# Tuning an antibody Fv against an ArsR-type helix-turn-helix protein

The binder covered a patch of helices and adjoining loops, where charged side chains surround a few hydrophobic ones, on an HTH ArsR-type domain-containing protein from the Patescibacteria group.

Target sequence, possibly one domain of the protein: MTKIKTSKQLERHFKGVANHRRIEILFLIQKLDGITLDEIAERIRCNIKTTSEHARRLTQAGLVNKRYQGREVAHSLSPYGKKFFSFIRTFSHS

Starting Fv: VH: EVKLLESGPGLVAPSESLSITCTISGFEVSKNDFSWIRQPPGKGLEWLGVIWHDGDTDFNSLFKSRLSITRDNSKSQVFLEMDSLQTDDTAMYYCAKLLKYMGFIYWGQGTSVTVSS VL: EIVMTQSPKFMSTSIGDRVNITCKATQNVGEVLTWYQQKPGQSPQALIFLADMRDTGVPARFTGSGSGTDFTLTINNVKSEDLADYFCLQDLELPFTFGSGTKLEIK

Backbone model:
């Protein structure tokens, strides 16, 4: 059964992506499933510490899953992240 | 802070060989992928080959028999060697860092090579 | 080998115009398509990667679109500093191949 989220629970998901860099990262992960933190940081030209914090916030918001592959961390959209990406795409058209 | 700088001979006689060095700063050569790309005067870009982070290489088949790409990880250098140069090998030669599926993200300034007697 | 064909080869335009540059691949490259700008006397610089994502610092008037075999770089509100050569690149499959190039001139 699908559980209906409260407005406060929904606020958490939206605040987690309310940053232009985190929106960019979400799009990048959608395009390149399994992309590593180093690849994200280099492609968006952002230092590794800041990129790590963005990825952490997306994970805490339930939008991004991490998979450890040795020393590397692969990123993918969670099931909710895929739904949220589709929702954002609806608003990005003008 | 990332910098790639090509250094080459400038002028090469026909049938001679070319050796160009790319000196890299800002990241470890052994953990990254690098390509050589050239541009004849007034013309487009030609991909020559790549050296992968594991040391393996791949080459454009048009140049494969004449090319060698090597590296020295301790000196942070990648090398291009090309044999049997002719006048149509006159070009600007670039080294560039590849981020696979996302293009060449950093380019050197290039070094001009003229093949002439 | 995947051949990348650009059109137009040359374009002369006025400041403020909208310009479309196309890149066509002989095989499906998905979204693995990068656009470069090369100003006179300079190395190429990335504009757009993965078909439609702007590189850091690239003005919003540059947009990319397309997937598969047909791709477009659009320059809205052309400025004098946009005088350059423009190239596409596919790096999905070896050998990596650049488009034939488009020279943009400003009247």
């Amino acid at each position: 059964m699908t559980k209906i989220k409260t407005s406060k629970q929904l606020e958490r998901h939206f605040k987690g992506v309310a940053n232009h860099r985190r929106i960019e990262i979400l799009f990048l992960i959608q395009k390149l499933d399994g992309i590593t933190l180093d690849e994200i940081a280099e492609r968006i030209r952002c230092n590794i510490k800041t990129t790590s914090e963005h990825a952490r916030r997306l994970t805490q918001a339930g939008l991004v899953n991490k998979r450890y592959q040795g020393r590397e961390v692969a990123h993918s959209l969670s099931p909710y992240g895929k739904k949220f990406f589709s929702f954002i795409r609806t608003f990005s058209h003008s | 802070e990332v910098k790639l700088l090509e250094s080459g001979p400038g002028l090469v006689a026909p049938s001679e060989s070319l050796s160009i060095t790319c000196t890299i700063s800002g990241f470890e050569v052994s953990k990254n992928d690098f390509s050589w790309i050239r541009q004849p005067p007034g013309k487009g870009l030609e991909w020559l080959g790549v050296i992968w982070h594991d040391g393996d290489t791949d080459f454009n088949s048009l140049f494969k028999s004449r090319l060698s790409i090597t590296r020295d990880n301790s000196k942070s250098q990648v090398f291009l060697e090309m044999d049997s140069l002719q006048t149509d090998d006159t070009a600007m030669y670039y080294c560039a860092k590849l981020l696979k599926y996302m293009g060449f993200i950093y380019w050197g300034q290039g070094t001009s090579v003229t093949v002439s007697s | 080998e995947i051949v990348m064909t650009q059109s137009p080869k040359f374009m002369s335009t006025s400041i403020g115009d909208r310009v479309n540059i196309t890149c066509k691949a002989t095989q499906n490259v998905g979204e693995v398509l990068t656009w470069y700008q090369q100003k006179p006397g300079q190395s190429p610089q990335a504009l757009i990667f993965l078909a439609d994502m702007r590189d850091t610092g690239v003005p919003a008037r540059f947009t990319g679109s397309g997937s598969g075999t047909d791709f477009t770089l659009t320059i809205n509100n052309v400025k004098s500093e946009d005088l350059a050569d423009y190239f596409c690149l596919q790096d999905l499959e070896l050998p990596f191949t650049f488009g034939s190039g488009t020279k943009l001139e400003i009247k």

All structures, gains, losses and ties here were computed rather than measured. Numbering is sequential along each chain, and residues labelled heavy or light belong to the binder. Each trial was built on the running best and compared with it.

## Trial 1: heavy Asp56→Lys / light Glu93→Lys

The predicted outcome for target engagement was an improvement, and both substitutions were kept. Neither position, in CDR-H2 and CDR-L3 respectively, touched the target consistently before or after. Both charges were reversed, but direct contacts did not explain the gain.

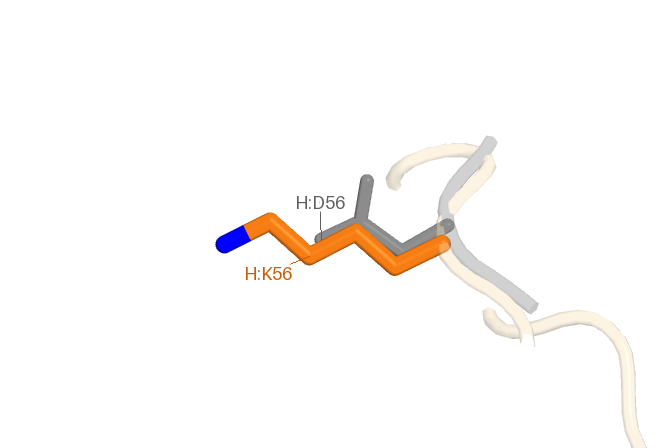
Heavy Asp56→Lys, with the old side chain gray and the new one orange; target residues, blue in these close-ups, are too distant to appear here. In every panel, a dashed line is a polar contact in that particular model; the description keeps to bonds found in a majority of the models.

## Trial 2: heavy Leu99→Tyr / light Glu31→Gln

This variant was expected to bind far more weakly than the running best and was dropped. Heavy Leu99 in CDR-H3 had rested against target Glu39, Glu42 and Arg43, while light Glu31 in CDR-L1 had formed a salt bridge with target Lys31. No reliable complex emerged; either a poorly fitting ring or the lost charge could have been responsible.

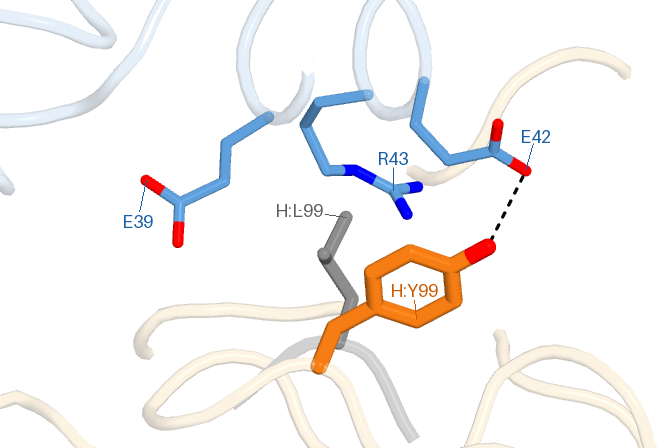
Heavy Leu99→Tyr beside target Glu39, Glu42 and Arg43.

## Trial 3: light Leu50→Phe / light Asp55→Tyr

On this prediction, the pair would make binding much weaker, so it was discarded. In CDR-L2, light Leu50 had lain against target Lys31 and Leu32, with a backbone hydrogen bond to Lys31. Light Asp55 had paired with target Arg43 and Arg45, whose charges tyrosine cannot balance. The variant's placement was uncertain, leaving its contacts unknown.

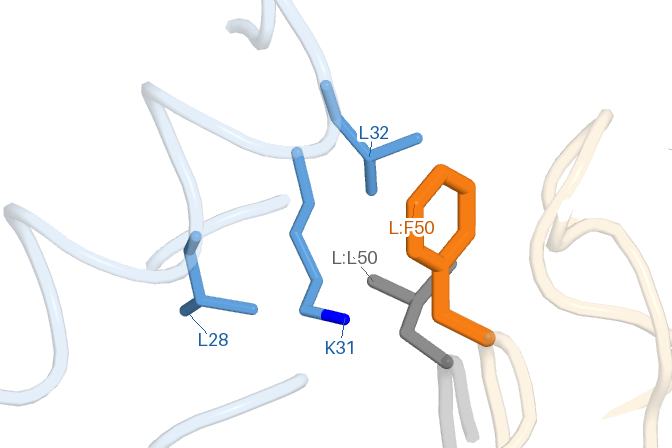
Light Leu50→Phe beside target Leu28, Lys31 and Leu32.

## Trial 4: heavy Tyr101→Lys / light Phe49→Tyr

Predicted binding improved over the running best, and both substitutions were carried forward. Heavy Lys101 in CDR-H3 touched target Leu32 as the tyrosine had, plausibly through its hydrocarbon stem. Light Tyr49, a framework residue, preserved the ring against target Arg43. With the partners unchanged, the source of the gain was unclear.

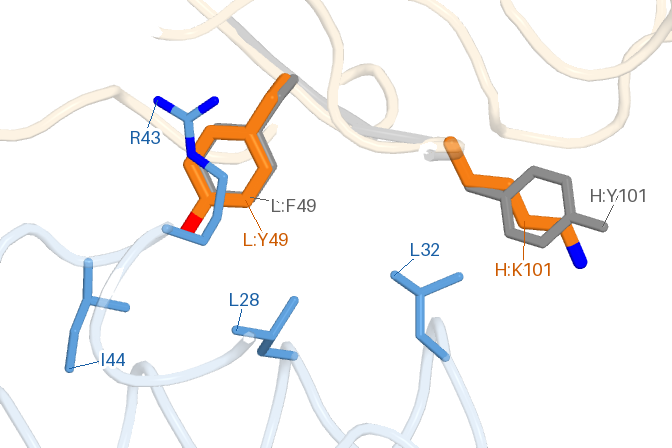
Light Phe49→Tyr and heavy Tyr101→Lys with target Leu28, Leu32, Arg43 and Ile44.

## Trial 5: light Tyr49→Phe / light Leu94→Lys

These substitutions produced roughly equivalent modelled binding and were not adopted. Light Phe49 still leaned on target Arg43, and light position 94 in CDR-L3 made no lasting contact either way. The tyrosine hydroxyl therefore looked dispensable, unless opposing effects cancelled.

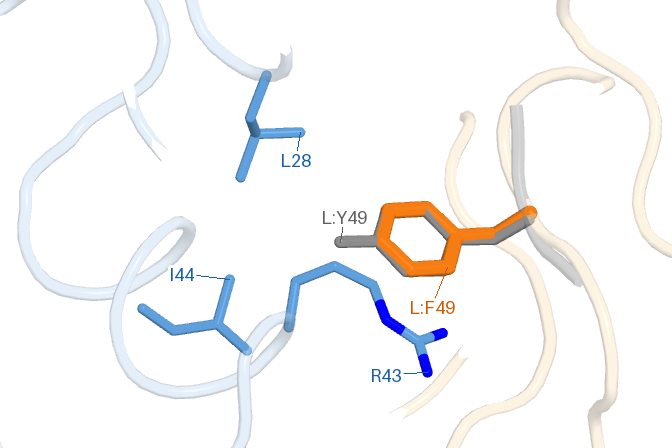
Light Tyr49→Phe near target Leu28, Arg43 and Ile44.

## Trial 6: light Leu50→Trp / light Thr56→Ala

Following these changes, the target was predicted to be bound far worse, and the running best stood. Light Thr56 in CDR-L2 had hydrogen-bonded to the target Ile44 backbone and touched Arg45; alanine lacks its hydroxyl. Tryptophan may also have crowded target Lys31 and Leu32, but there was no dependable complex to inspect.

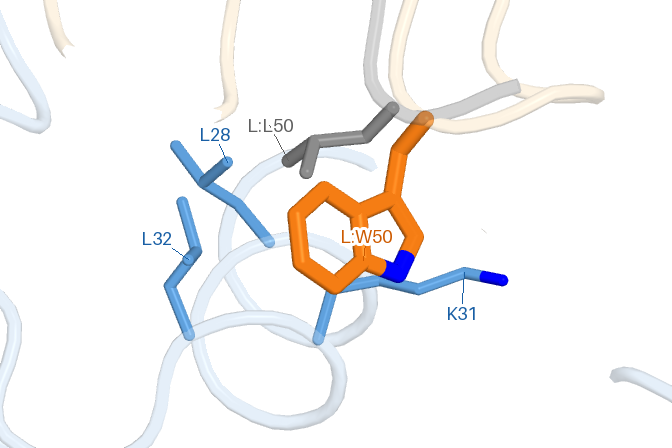
Light Leu50→Trp beside target Leu28, Lys31 and Leu32.

## Trial 7: light Tyr49→Lys / light Met53→Ile

The computed outcome was a large loss, and neither substitution was kept. Lysine replaced the ring beside target Arg43 with a like charge. Branched isoleucine replaced flexible light Met53 of CDR-L2, which had spanned target Glu24, Phe27 and Lys31. Either could have hurt, and the binding arrangement was unresolved.

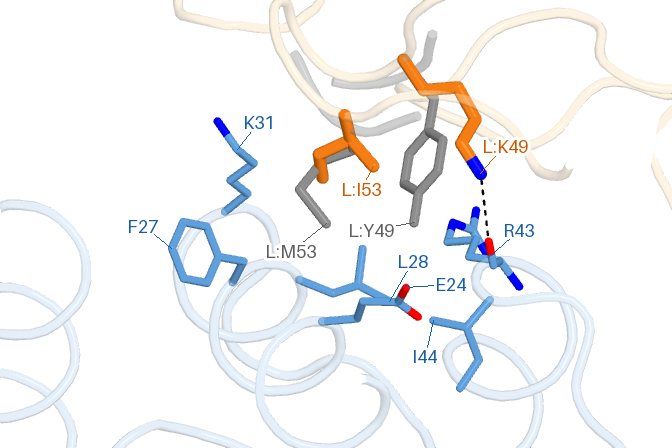
Light Met53→Ile and light Tyr49→Lys with target Glu24, Phe27, Leu28, Lys31, Arg43 and Ile44.

## Trial 8: light Tyr49→Leu / light Asp52→Ala

This variant would presumably bind much more weakly, and it was set aside. Leucine offered target Arg43 no flat aromatic face, and alanine could not maintain the salt bridge from light Asp52 in CDR-L2 to target Lys31. No trustworthy structure showed which mattered more.

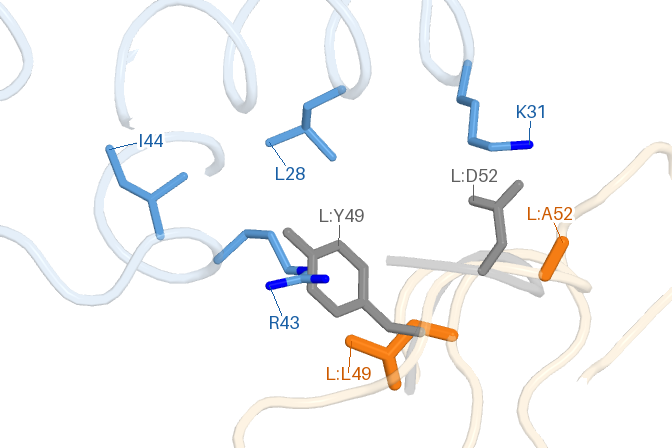
Light Tyr49→Leu and light Asp52→Ala with target Leu28, Lys31, Arg43 and Ile44.

## Trial 9: heavy Leu99→Phe / light Tyr49→Trp

By this estimate, binding would be far weaker, so the pair was dropped. Heavy Phe99 kept target Glu42 but lost Glu39 and Arg43, while light Trp49 touched target Leu28 instead of Arg43. Heavy Lys97 stopped packing against target Glu42, and heavy Met102 lost target Ile35 and its backbone hydrogen bond to Arg43. The larger rings apparently unsettled CDR-H3.

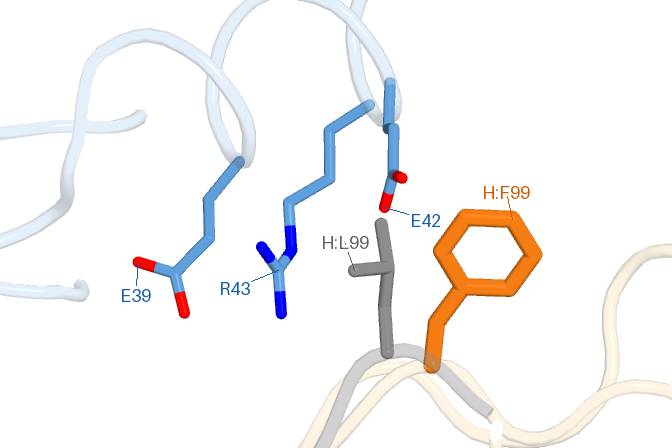
Heavy Leu99→Phe beside target Glu39, Glu42 and Arg43.

## Trial 10: heavy Asn32→Leu / heavy Lys97→Gln

Predicted binding deteriorated versus the running best, which stayed in place. Heavy Lys97 in CDR-H3 had combined packing with a salt bridge to target Glu42; glutamine managed only a hydrogen bond. Heavy position 32 in CDR-H1 lost its faint touch on Glu42. A new salt bridge from heavy Lys31 to target Asp38 seemingly did not compensate.

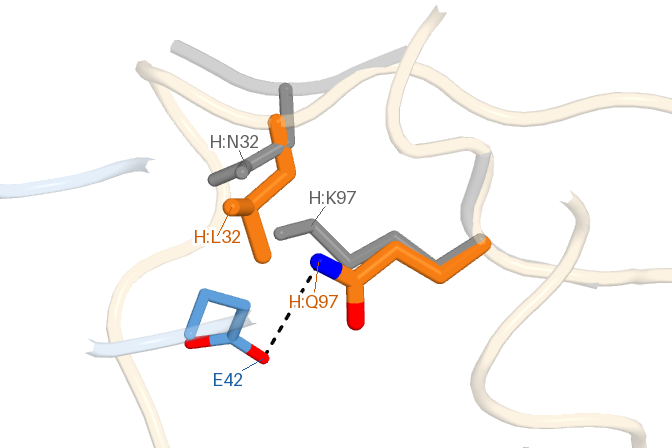
Heavy Lys97→Gln and heavy Asn32→Leu near target Glu42.

## Trial 11: heavy Leu99→Gln / light Tyr49→Gln

The two glutamines gave much looser modelled binding and were rejected. Heavy Gln99 retained only target Glu42. Light Gln49 traded packing on target Arg43 for a hydrogen bond, and light Arg54 gained a backbone hydrogen bond there. Heavy Phe27 and Lys97 lost packing against target Glu42, as did heavy Met102 against Ile35. Added polar contacts appeared a poor substitute for close fit.

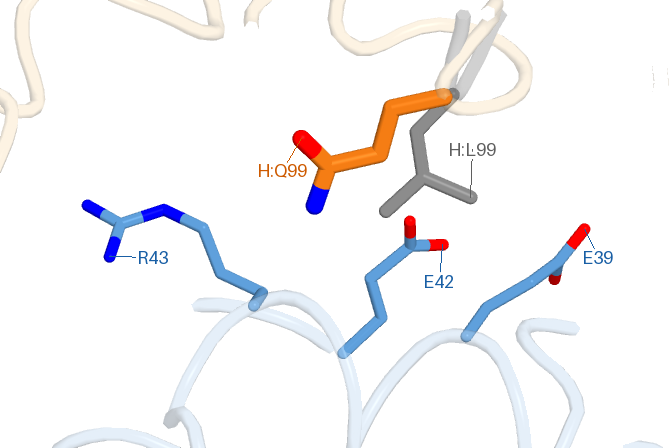
Heavy Leu99→Gln beside target Glu39, Glu42 and Arg43.

## Trial 12: light Tyr49→Gln / light Asp52→Tyr

After these substitutions, the target was expected to be held far less well, and neither was retained. Light Gln49 both touched and hydrogen-bonded to target Arg43, and light Arg54 again added its backbone bond. However, light Tyr52 merely grazed target Lys31, forfeiting the salt bridge. Backbone hydrogen bonds from light Leu50 to target Lys31 and heavy Met102 to target Arg43 vanished, along with the contact to Ile35, suggesting wider disruption.

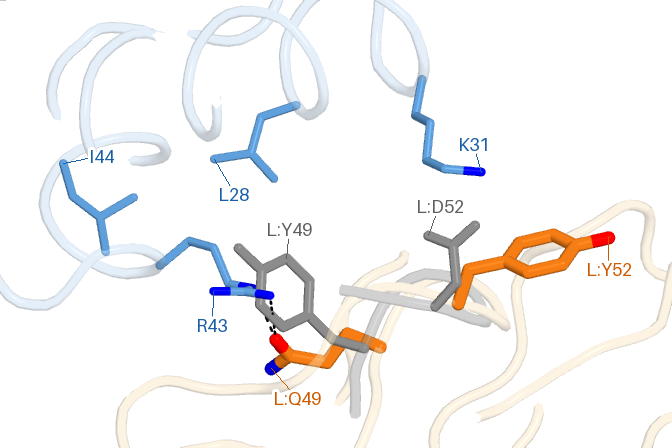
Light Tyr49→Gln and light Asp52→Tyr with target Leu28, Lys31, Arg43 and Ile44.

## Trial 13: heavy Lys97→Ile / light Tyr49→Leu

The estimated effect on engagement was a large loss, leaving the running best unchanged. These hydrophobic replacements removed the charge facing target Glu42 and the ring facing Arg43. Both plausibly mattered, although the complex was too uncertain to interpret.

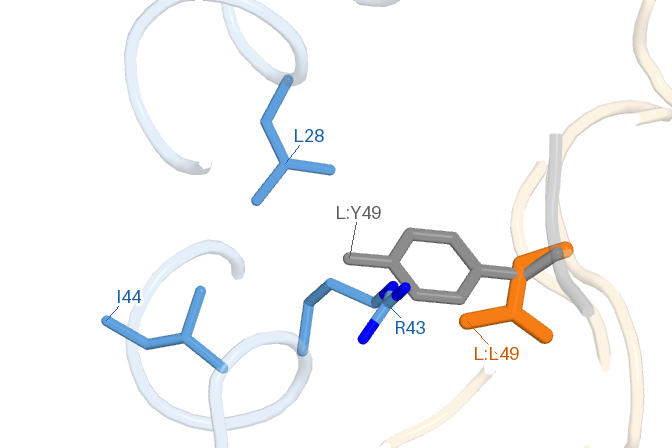
Light Tyr49→Leu near target Leu28, Arg43 and Ile44.

## Trial 14: heavy Leu99→Pro / light Tyr49→Gln

This variant was forecast to bind far more weakly and was not kept. Proline restricts the backbone and lacks leucine's reach toward target Glu39, Glu42 and Arg43, while glutamine again removed the ring beside Arg43. Without a credible bound structure, these explanations remained tentative.

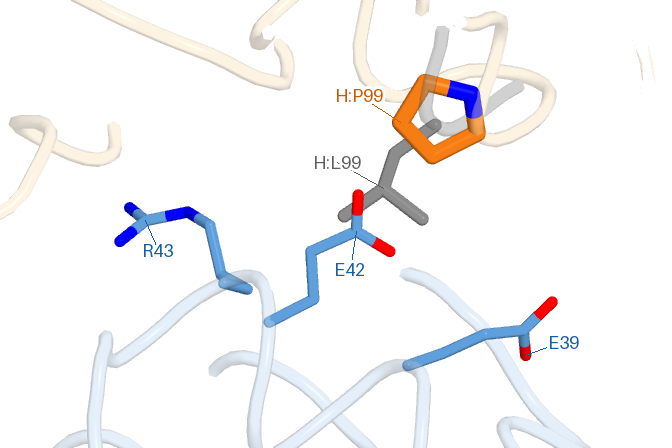
Heavy Leu99→Pro beside target Glu39, Glu42 and Arg43.

## Trial 15: light Val32→Ile / light Tyr49→Phe

On this prediction, binding would be about the same, so the running best remained. Light Ile32 in CDR-L1 just reached target Leu32, which valine had not steadily contacted, while heavy Phe27 lost target Glu42. Light Phe49 stayed against target Arg43, again suggesting that the ring mattered more than the hydroxyl.

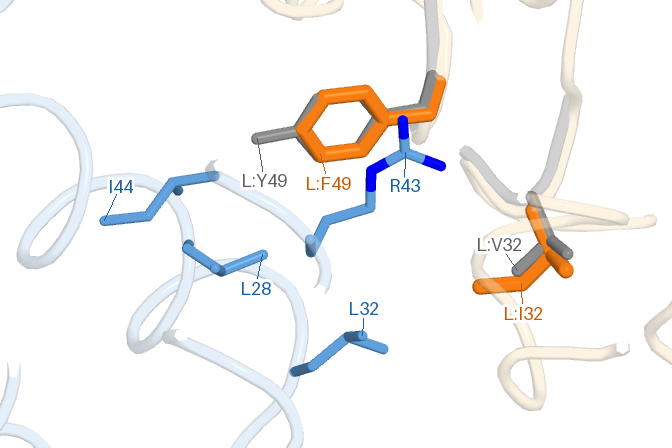
Light Tyr49→Phe and light Val32→Ile with target Leu28, Leu32, Arg43 and Ile44.

## Trial 16: light Asp52→Glu / light Asp55→Asn

Computed binding fell far below the running best, and the pair was discarded. Light Glu52 packed against target Lys31, kept that salt bridge and added another to Arg89. Light Asn55 exchanged salt bridges to target Arg43 and Arg45 for a hydrogen bond to Arg43.

Light Thr56 lost target Ile44 and Arg45, and light Leu50 lost its backbone bond to Lys31. New contacts from heavy Tyr106 to target Arg45 and light Tyr49 to target Glu24 apparently could not offset the disturbance along CDR-L2.

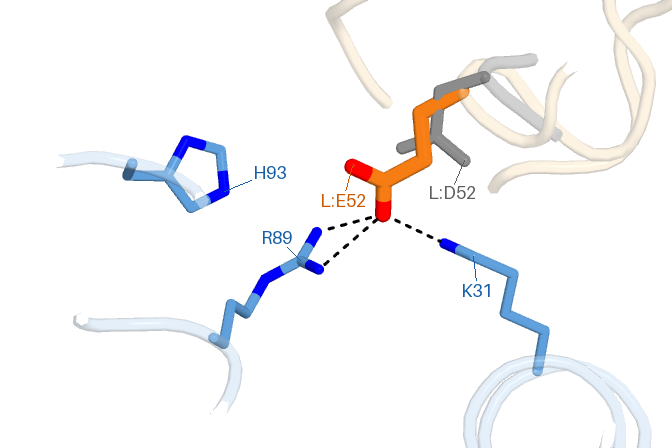
Light Asp52→Glu with target Lys31, Arg89 and His93.

## The overall best design

The best design came from trial 4 and carried heavy Asp56→Lys / heavy Tyr101→Lys / light Phe49→Tyr / light Glu93→Lys. It was predicted to bind far better than the start, with a confidently modelled interface.

Final sequence: VH: EVKLLESGPGLVAPSESLSITCTISGFEVSKNDFSWIRQPPGKGLEWLGVIWHDGKTDFNSLFKSRLSITRDNSKSQVFLEMDSLQTDDTAMYYCAKLLKKMGFIYWGQGTSVTVSS VL: EIVMTQSPKFMSTSIGDRVNITCKATQNVGEVLTWYQQKPGQSPQALIYLADMRDTGVPARFTGSGSGTDFTLTINNVKSEDLADYFCLQDLKLPFTFGSGTKLEIK

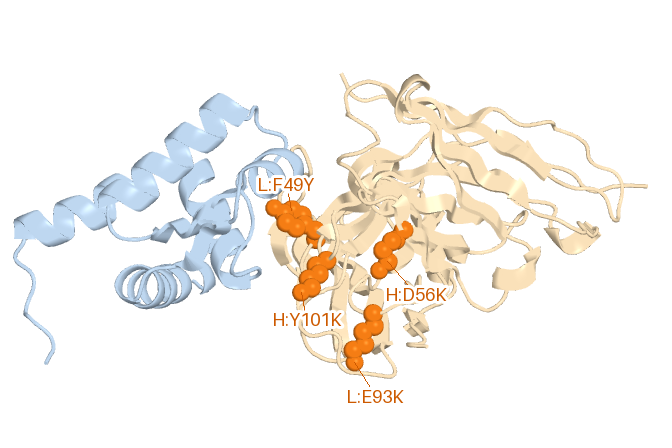
The whole final complex, with the target pale blue, the binder pale orange and side chains that differ from the start as orange spheres.

## What this target wants

The predictions favored matched charges: lysine at heavy 97 for target Glu42, aspartate at light 55 for Arg43 and Arg45, and acidic residues at light 31 and 52 for Lys31.

Around these, they favored tyrosine or phenylalanine at light 49 against target Arg43, and leucine at heavy 99 and light 50. Light Met53 covered target Glu24, Phe27 and Lys31, while light Thr56 bonded to the Ile44 backbone. Heavy Met102 and Ile105, never varied, supplied packing and backbone hydrogen bonds to target Arg43 and Arg45 respectively. The gains came with lysines at heavy 56, heavy 101 and light 93, none individually credited.

Because substitutions always came in pairs, these preferences are inferences. The predictions argued against neutralizing the salt bridges, putting rings at heavy 99 or light 50, using glutamine or proline at heavy 99, and replacing light 49 with tryptophan or a nonaromatic residue.